Binder variants against a TetR/AcrR family transcriptional regulator from *Dielma fastidiosa*

The target is a TetR/AcrR family transcriptional regulator from *Dielma fastidiosa*; the sequence shown may be one domain of it.

Target sequence: MKTKKEILKTARKLFNEYGYANTSMRDISNALNMTVGNLTYHFKKKHDIFFALMNEIELAEPQALAVSLLDFHKLIAELLEGMVKNRFFFSDFKLFATIEGSVSPLVKNEKFLRLAVKQLSNLQTEGFFNDFNESRMISTMRICLLAHLAWISDNPDSNDQKNFLFDHWQLLMPYFTEKGWQCYQQEIEPLLR

Starting binder, 63 residues: MKLLINVFLYEIILIALQIKIKALEEKIANGDGDDLDDDKEFLEELKERAERLEEALEKEADS

Here is the predicted structure of the unmutated complex.
Amino acid sequence: MKTKKEILKTARKLFNEYGYANTSMRDISNALNMTVGNLTYHFKKKHDIFFALMNEIELAEPQALAVSLLDFHKLIAELLEGMVKNRFFFSDFKLFATIEGSVSPLVKNEKFLRLAVKQLSNLQTEGFFNDFNESRMISTMRICLLAHLAWISDNPDSNDQKNFLFDHWQLLMPYFTEKGWQCYQQEIEPLLR
Amino acid sequence: MKLLINVFLYEIILIALQIKIKALEEKIANGDGDDLDDDKEFLEELKERAERLEEALEKEADS
């Protein structure tokens, strides 16, 4: 429904800007120029809106293994963009970091890390990397994920995202072959400067 | 394949849900907030959704 879609769009903006806890149903209805009663006809409680937004979350997902550095760059950039768009959902990282032993779910995010390793391994097979063993791939991608989650809570702008992507590539640079360097300089570096 | 795509997405969402659950448990334990019953209802649904995602991930990951 168009009205439900506009409610969700407005609520996402307010949740991203002020936080879920600091946004009321009245804040949402006022931003839409509708009554609270009209809003609650569509969504009875604030958390119903939260779960509707959760169901709409779209993050970049690989359709196939990357065969170029540019493919990998686009995948990471789209994933980061999706997380920023839904920052209200991902922004509690600082609370997570303060709970001893609670870093374990990020460290145990095996499927995400395995998919990232599969991407990097294919790029190594294609000749872009050398001496990049699986343990180093896992460690590198885990650090990148943790850094991104920490930065999302600060509401990063487009320059922050470019800087983050640049840092991603800097972590991979020690493993570039000559082909990897040439492709990075031709196809990736211009997108970051 | 869309099912494989959903498994990847589910794991990222599950981490975010686990963080939300911990934050809300702390809020409830500290007596913060204006509507304890609403917060408890939200927490229960968060936990239910996290459990369903964990079950989906286990079914897809097992071989």
């Amino acid at each position: 429904m168009k009205t439900k879609k506009e409610i969700l769009k407005t609520a996402r903006k307010l949740f991203n800007e002020y936080g879920y806890a600091n946004t009321s149903m009245r804040d949402i209805s006022n931003a839409l120029n509708m009554t609270v009663g009209n809003l609650t006809y569509h969504f009875k409680k604030k958390h119903d809106i939260f779960f509707a937004l959760m169901n709409e979350i779209e993050l970049a997902e690989p359709q196939a293994l990357a065969v170029s550095l540019l493919d990998f760059h686009k995948l990471i950039a789209e994933l980061l963009e999706g997380m920023v768009k839904n920052r209200f959902f991902f922004s509690d990282f600082k609370l997570f970091a303060t709970i001893e032993g609670s870093v374990s779910p990020l460290v145990k995010n095996e499927k995400f890390l395995r998919l990232a390793v599969k991407q990097l391994s294919n790029l190594q097979t294609e000749g872009f990397f050398n001496d990049f063993n699986e343990s180093r791939m896992i460690s590198t991608m885990r650090i990148c994920l943790l850094a991104h989650l920490a930065w999302i809570s600060d509401n990063p702008d487009s320059n922050d995202q470019k800087n983050f992507l640049f840092d991603h590539w800097q972590l991979l640079m020690p493993y570039f072959t000559e082909k990897g360097w040439q492709c990075y300089q031709q196809e990736i570096e211009p997108l970051l400067r | 394949m869309k099912l494989l795509i959903n498994v990847f997405l589910y794991e990222i969402i599950l981490i975010a849900l686990q963080i939300k659950i911990k934050a809300l448990e702390e809020k409830i334990a500290n007596g913060d907030g204006d509507d304890l019953d609403d917060d408890k209802e939200f927490l229960e649904e968060l936990k239910e959704r996290a459990e369903r995602l964990e079950e989906a991930l286990e079914k897809e990951a097992d071989s």

The structures and binding effects described here were all computed, not measured.

1. The first variant, made from the starting design as parent, combined Ala23→Lys + Glu41→His + Glu45→Asp. Ala23, on binder helix 1, only grazed the target's Leu95. On helix 2, Glu41 formed a salt bridge with the target's Lys45, while Glu45 lay against Phe51 with the like charge of Asp48 nearby. The combination was predicted to be deleterious, so the parent stayed. Lys23 gained a salt bridge with Asp92 and Asp45 kept Phe51, but His41 held no lasting contact. Losing the Glu41–Lys45 charge pair may have contributed, though the three swaps cannot be separated.

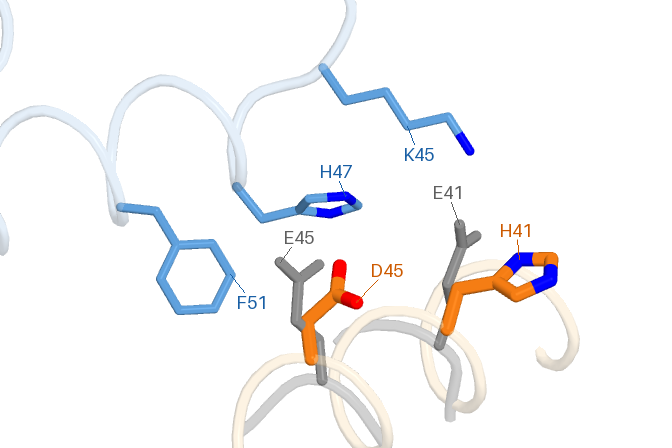
Glu45→Asp and Glu41→His, with old side chains in gray, new ones in orange and the target's Lys45, His47 and Phe51 in blue. In every panel, a dashed line is a polar contact in that particular model; only those that persist from model to model count as bonds in the text.

2. Lys20→Leu was tried alone on the starting design. From helix 1, Lys20 lay against the target's Phe50 and Phe89, paired with Asp92 in a salt bridge, and used its side chain to hydrogen-bond the backbone of Phe88. The swap was predicted to be roughly neutral, and the parent was kept. Leu20 made only slight contact with Phe50, and the whole binder shifted. Phe8 gained Ala116 and Gln119, and Leu9 gained Gly82, while Glu11, Ile19 and Leu57 each lost a contact. The new nonpolar contacts may have offset the lost charge pair.

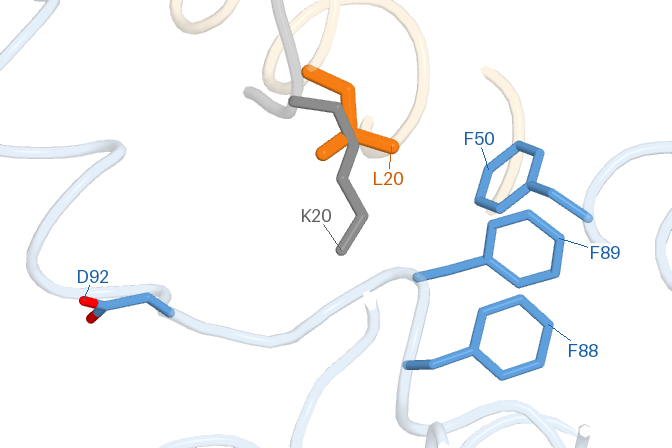
Lys20→Leu, with the target's Phe50, Phe88, Phe89 and Asp92.

3. Phe42→His changed the middle of helix 2, where the parent's Phe42 sat among the target's Tyr20, His47, Phe50 and Phe51. Predicted affinity decreased sharply, and Phe42 was retained. The variant had no reliably predicted bound arrangement, so there are no new contacts to read. A plausible reason is that histidine's smaller, more polar ring is a poorer match for this largely aromatic site.

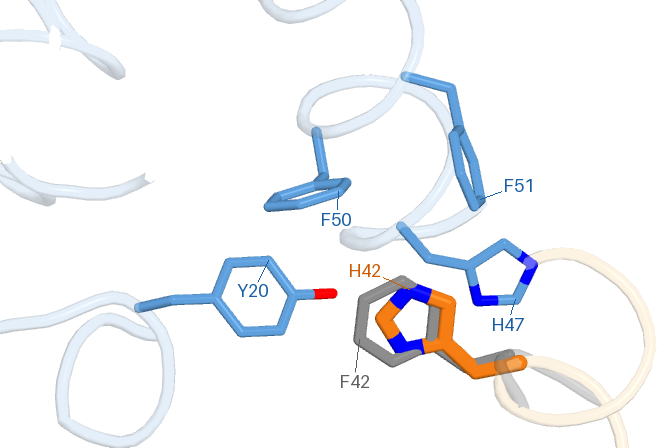
Phe42→His, laid onto the earlier design's pose, with the target's Tyr20, His47, Phe50 and Phe51.

4. Glu45→Arg reversed the charge at a helix 2 position that, in the parent, touched Phe51 and sat near the target's like-charged Asp48. The swap was predicted to be beneficial, and the variant became the new parent, so Arg45 is carried forward. Arg45 formed a salt bridge with Asp48, hydrogen-bonded His47, and lay against both His47 and Phe51. Replacing a like-charge encounter with an opposite-charge pair probably accounts for much of the gain. Elsewhere, Ile5, Ile12 and Leu46 picked up contacts, while Arg49 lost Phe51 and Leu57 lost Lys111.

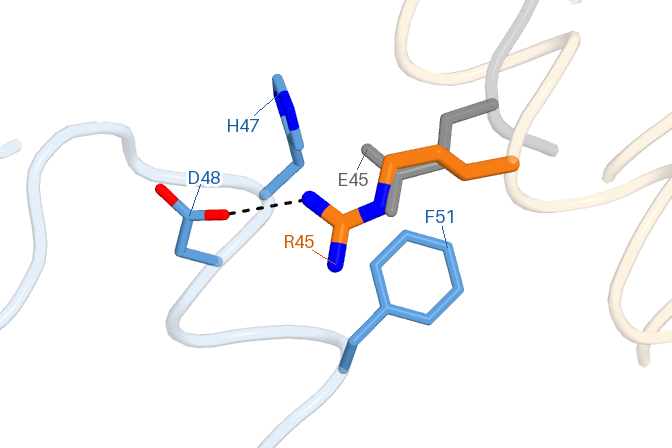
Glu45→Arg, with the target's His47, Asp48 and Phe51.

5. Leu17→Arg + Lys20→Ala altered two helix 1 positions in the Arg45 parent. Leu17 rested on the target's Met54 and Phe89; Lys20 had the same contacts as in the starting design, including its salt bridge with Asp92. The pair was predicted to be strongly deleterious, and both original residues stayed. No dependable pose emerged. Placing a charge where Leu17 met nonpolar side chains is a likely problem, but removing Lys20 at the same time leaves the blame unassigned.

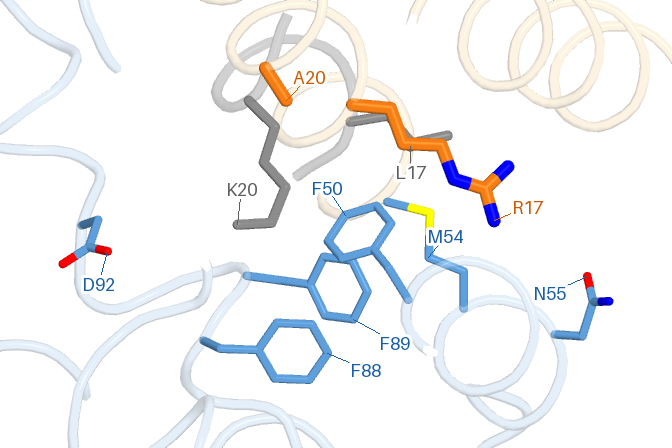
Lys20→Ala and Leu17→Arg, with the target's Phe50, Met54, Asn55, Phe88, Phe89 and Asp92.

6. Phe42→Trp kept an aromatic side chain at the helix 2 position facing Tyr20, His47, Phe50 and Phe51 of the target. Even so, the predicted loss of affinity was large, and the parent was unchanged. The prediction gave no trustworthy placement for the variant. Tryptophan's greater bulk may not fit the space that phenylalanine fills, which would suggest that aromaticity alone is insufficient.

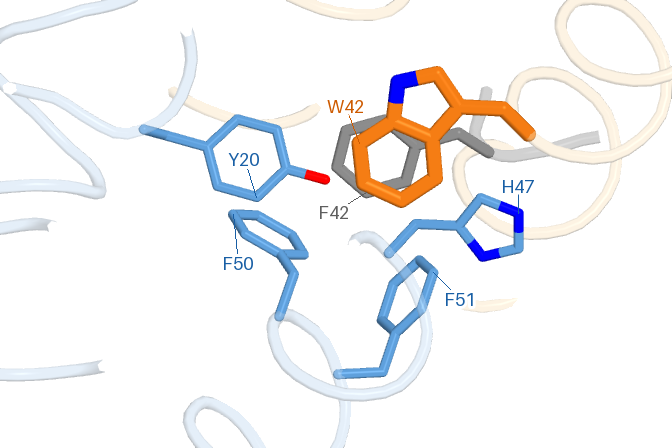
Phe42→Trp, with the target's Tyr20, His47, Phe50 and Phe51.

7. Phe42→Gln put a polar, non-aromatic side chain in that same place, giving up the ring that touched Tyr20, His47, Phe50 and Phe51. This variant, too, was predicted to be far worse than its parent, which remained in use. Its bound position could not be modelled with confidence. The likeliest cause is the loss of a nonpolar ring among the target's aromatic residues.

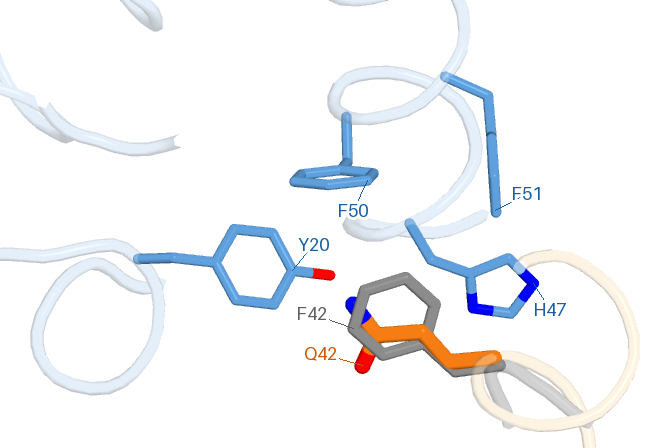
Phe42→Gln, laid onto the earlier design's pose, with the target's Tyr20, His47, Phe50 and Phe51.

8. Ile13→Tyr + Ile19→His + Asp38→Tyr spanned both helices. In the parent, Ile13 touched the target's Ile57 and Phe89, and Ile19 touched Asp92, Phe93 and Leu106. Asp38, on helix 2, formed a salt bridge with Lys45 and a hydrogen bond with His47. Together the swaps were predicted to be severely deleterious, and none was kept. With no dependable pose, the contacts cannot show which swap did the damage; losing the negative charge opposite Lys45 is one candidate.

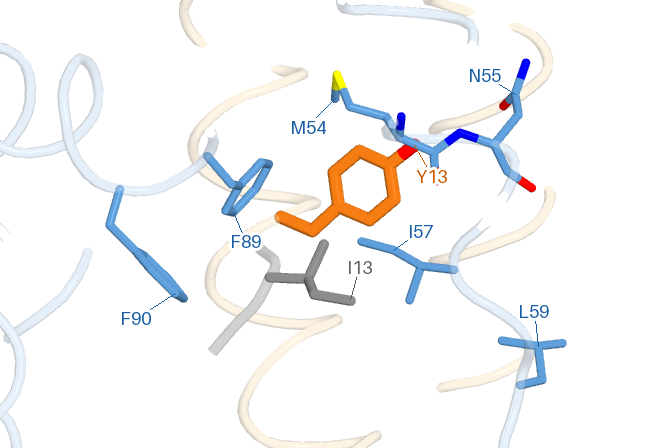
Ile13→Tyr, with the target's Met54, Asn55, Ile57, Leu59, Phe89 and Phe90.

9. Arg49→His affected a helix 2 residue that lay against the target's Met54 and hydrogen-bonded Asn55. Predicted affinity was essentially unchanged, and Arg49 stayed in the parent. His49 still reached Met54 and exchanged the Asn55 hydrogen bond for one with Glu58. That replacement of one polar contact by another fits the neutral result, although Ile5 also lost Gln63 and Ile19 lost Phe93.

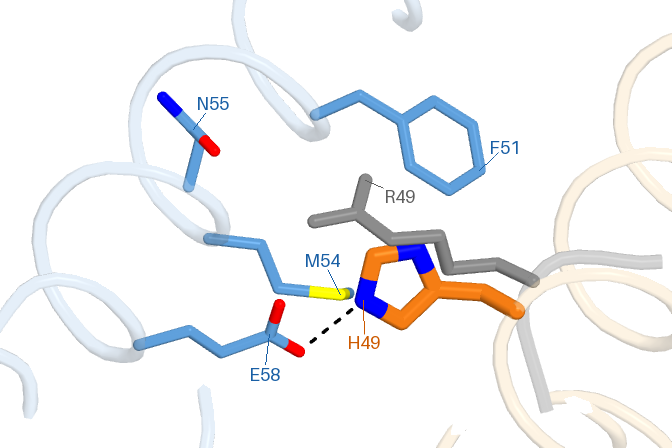
Arg49→His, with the target's Phe51, Met54, Asn55 and Glu58.

10. Asp38→Tyr was now tested by itself. The parent's Asp38, on helix 2, held the target's Lys45 in a salt bridge and hydrogen-bonded His47. The single swap was predicted to be strongly deleterious, and Asp38 remained. Again no reliable pose was obtained. Tyrosine cannot supply the negative charge that Lys45 favors, a probable reason for the drop. This swap alone could therefore account for the fate of the triple variant in trial 8, leaving Ile13→Tyr and Ile19→His unjudged.

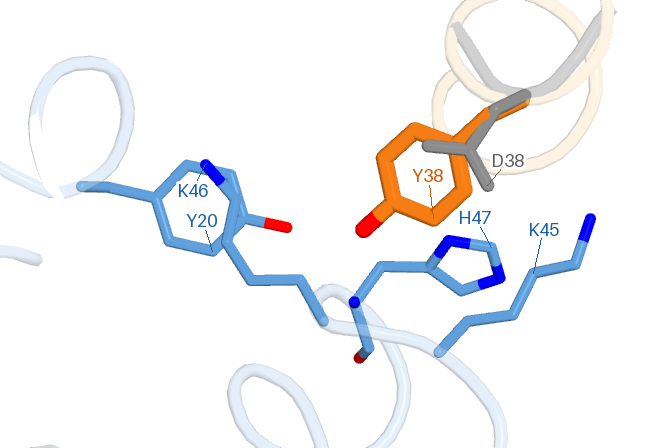
Asp38→Tyr, laid onto the earlier design's pose, with the target's Tyr20, Lys45, Lys46 and His47.

11. Ile19→Lys + Ala23→Lys added two positive charges to helix 1. Ile19 touched the target's Asp92, Phe93 and Leu106, and Ala23 touched Leu95. The variant was predicted to be far worse, so the parent carried on with Ile19 and Ala23. It lacked a credible bound pose. Lysine at position 19 might have met Asp92 favorably, but its charge would sit poorly beside Phe93 and Leu106. The two swaps were not separated.

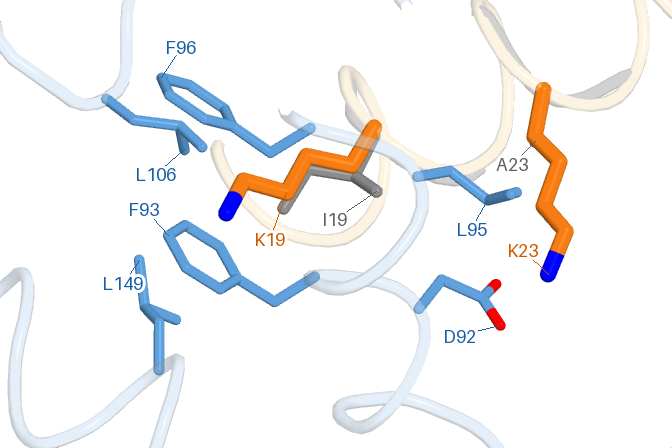
Ile19→Lys and Ala23→Lys, laid onto the earlier design's pose, with the target's Asp92, Phe93, Leu95, Phe96, Leu106 and Leu149.

12. Leu9→Ala + Ile13→Asp also fell on helix 1. Leu9 had no lasting target contact in this parent, whereas Ile13 lay against Ile57 and Phe89. Predicted affinity decreased greatly, and neither swap was adopted. Ala9 remained without steady contact; Asp13 still sat against Phe89 and now Phe90. A negative charge facing these nonpolar rings is a reasonable explanation, though Leu9→Ala cannot be excluded. New contacts from Leu3, Leu4 and Val7 did not compensate.

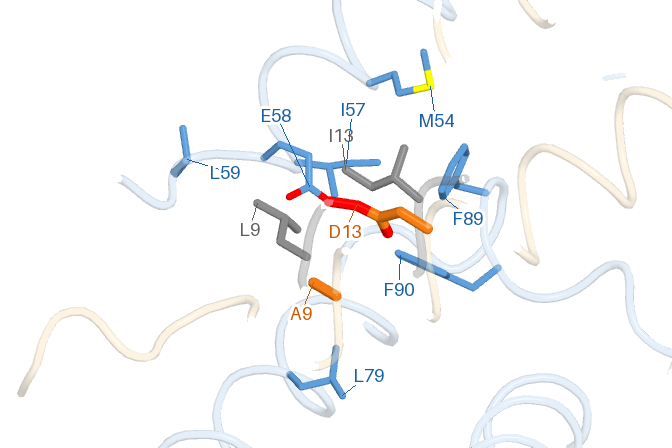
Ile13→Asp and Leu9→Ala, with the target's Met54, Ile57, Glu58, Leu59, Leu79, Phe89 and Phe90.

13. Met1→Ile + Leu17→Lys + Ala23→Tyr joined a swap in the N-terminal loop to two on helix 1. Met1 touched the target's Leu65, Leu17 touched Met54 and Phe89, and Ala23 touched Leu95. The outcome was a large predicted loss, and the parent stood. No pose could be trusted. As with arginine in trial 5, a charge at position 17 would face nonpolar groups, but the other swaps may share responsibility.

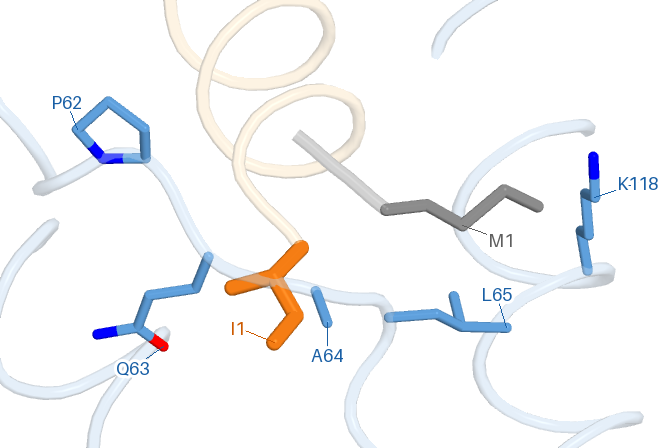
Met1→Ile, laid onto the earlier design's pose, with the target's Pro62, Gln63, Ala64, Leu65 and Lys118.

14. Leu4→Glu + Val7→Pro changed the N-terminal loop and the start of helix 1. Both Leu4 and Val7 had rested on the target's Leu115. The pair was predicted to be beneficial, and both swaps were carried forward with Arg45. Pro7 kept Leu115, while Glu4 made only light contact with Pro62. Nearby, Phe8 gained Phe72, Ile76 and Gln119, as Ile5 gave up Gln63 and Leu75. Phe8's added nonpolar contacts may explain the gain, but neither swap can claim it alone.

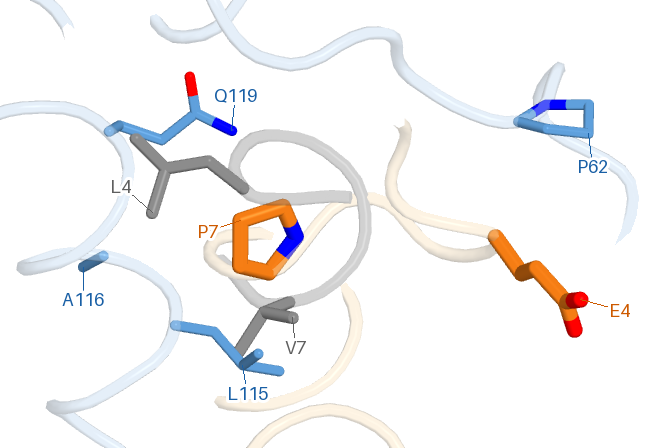
Leu4→Glu and Val7→Pro, with the old binder laid onto the new pose and the target's Pro62, Leu115, Ala116 and Gln119.

15. Glu11→Gln + Ala16→Asn + Leu53→Val paired two helix 1 swaps with one on helix 2. Glu11 touched the target's Phe112 and Leu113, Ala16 touched Phe89 and Phe90, and Leu53 had no steady contact. Predicted affinity increased, and all three swaps entered the new parent. Gln11's side chain hydrogen-bonded the backbone of Leu106 and lay against Phe112 and Leu145. Asn16 kept both phenylalanines, and Val53 barely met Glu58. Phe8 exchanged its recent contacts for Cys144 and Leu145. Gln11's new hydrogen bond may have helped, but the swaps were not tested separately.

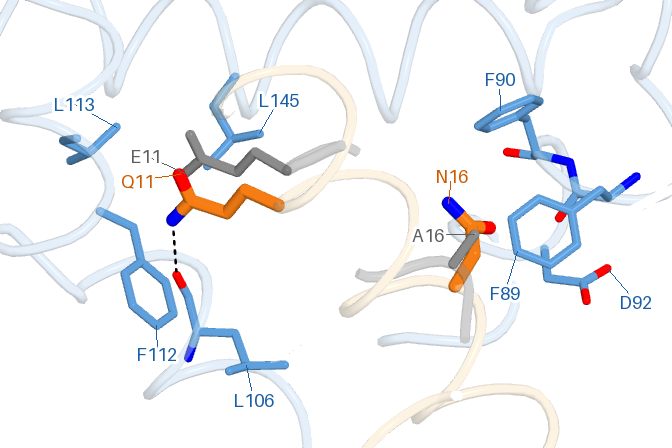
Glu11→Gln and Ala16→Asn, with the target's Phe89, Phe90, Asp92, Leu106, Phe112, Leu113 and Leu145.

16. Ile13→Leu + Glu41→Gln made two modest changes. Ile13, on helix 1, touched the target's Phe89 and Phe90; Glu41, on helix 2, touched His47. The pair was predicted to be neutral, and the parent kept Ile13 and Glu41. Leu13 retained both phenylalanines, and Gln41 met His47 only weakly. Leucine's similar size and nonpolar character fit the small effect.

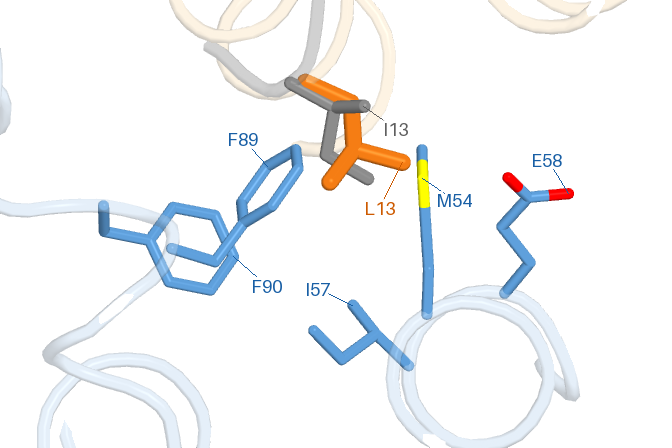
Ile13→Leu, with the target's Met54, Ile57, Glu58, Phe89 and Phe90.

The overall best is the variant from trial 15, carrying Leu4→Glu, Val7→Pro, Glu11→Gln, Ala16→Asn, Glu45→Arg and Leu53→Val. Its predicted affinity is far higher than the starting design's.

Best design: MKLEINPFLYQIILINLQIKIKALEEKIANGDGDDLDDDKEFLERLKERAERVEEALEKEADS

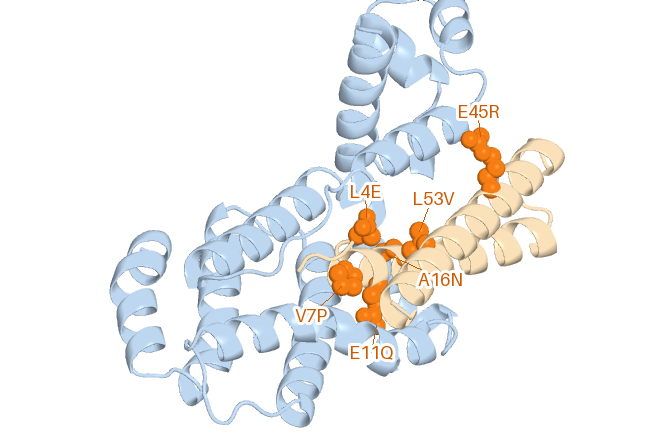
The whole final complex, with the target in pale blue, the binder in pale orange and the side chains that differ from the start as orange spheres.

What this target wants from a binder

The predictions favor a nonpolar face on helix 1 and a helix 2 that combines one well-fitted aromatic ring with matched charges. Position 42 has the clearest demand: phenylalanine, among Tyr20, His47, Phe50 and Phe51, outperformed histidine, tryptophan and glutamine. Position 38 favors aspartate opposite Lys45, and tyrosine there should be avoided. Position 45 favors arginine, which pairs with Asp48, over glutamate.

On helix 1, positions 13, 17 and 19 appear to want nonpolar side chains. Charged swaps at each accompanied large predicted losses, but always alongside other swaps. Leucine seems tolerated at 13. Lys20 makes a salt bridge with Asp92, yet leucine was roughly neutral there in the starting design; histidine likewise could replace Arg49 at little predicted cost. Glu4 with Pro7, and Gln11 with Asn16 and Val53, are favored as groups, not as proven individual improvements. Ala23 remains unresolved, since its replacements appeared only in losing combinations.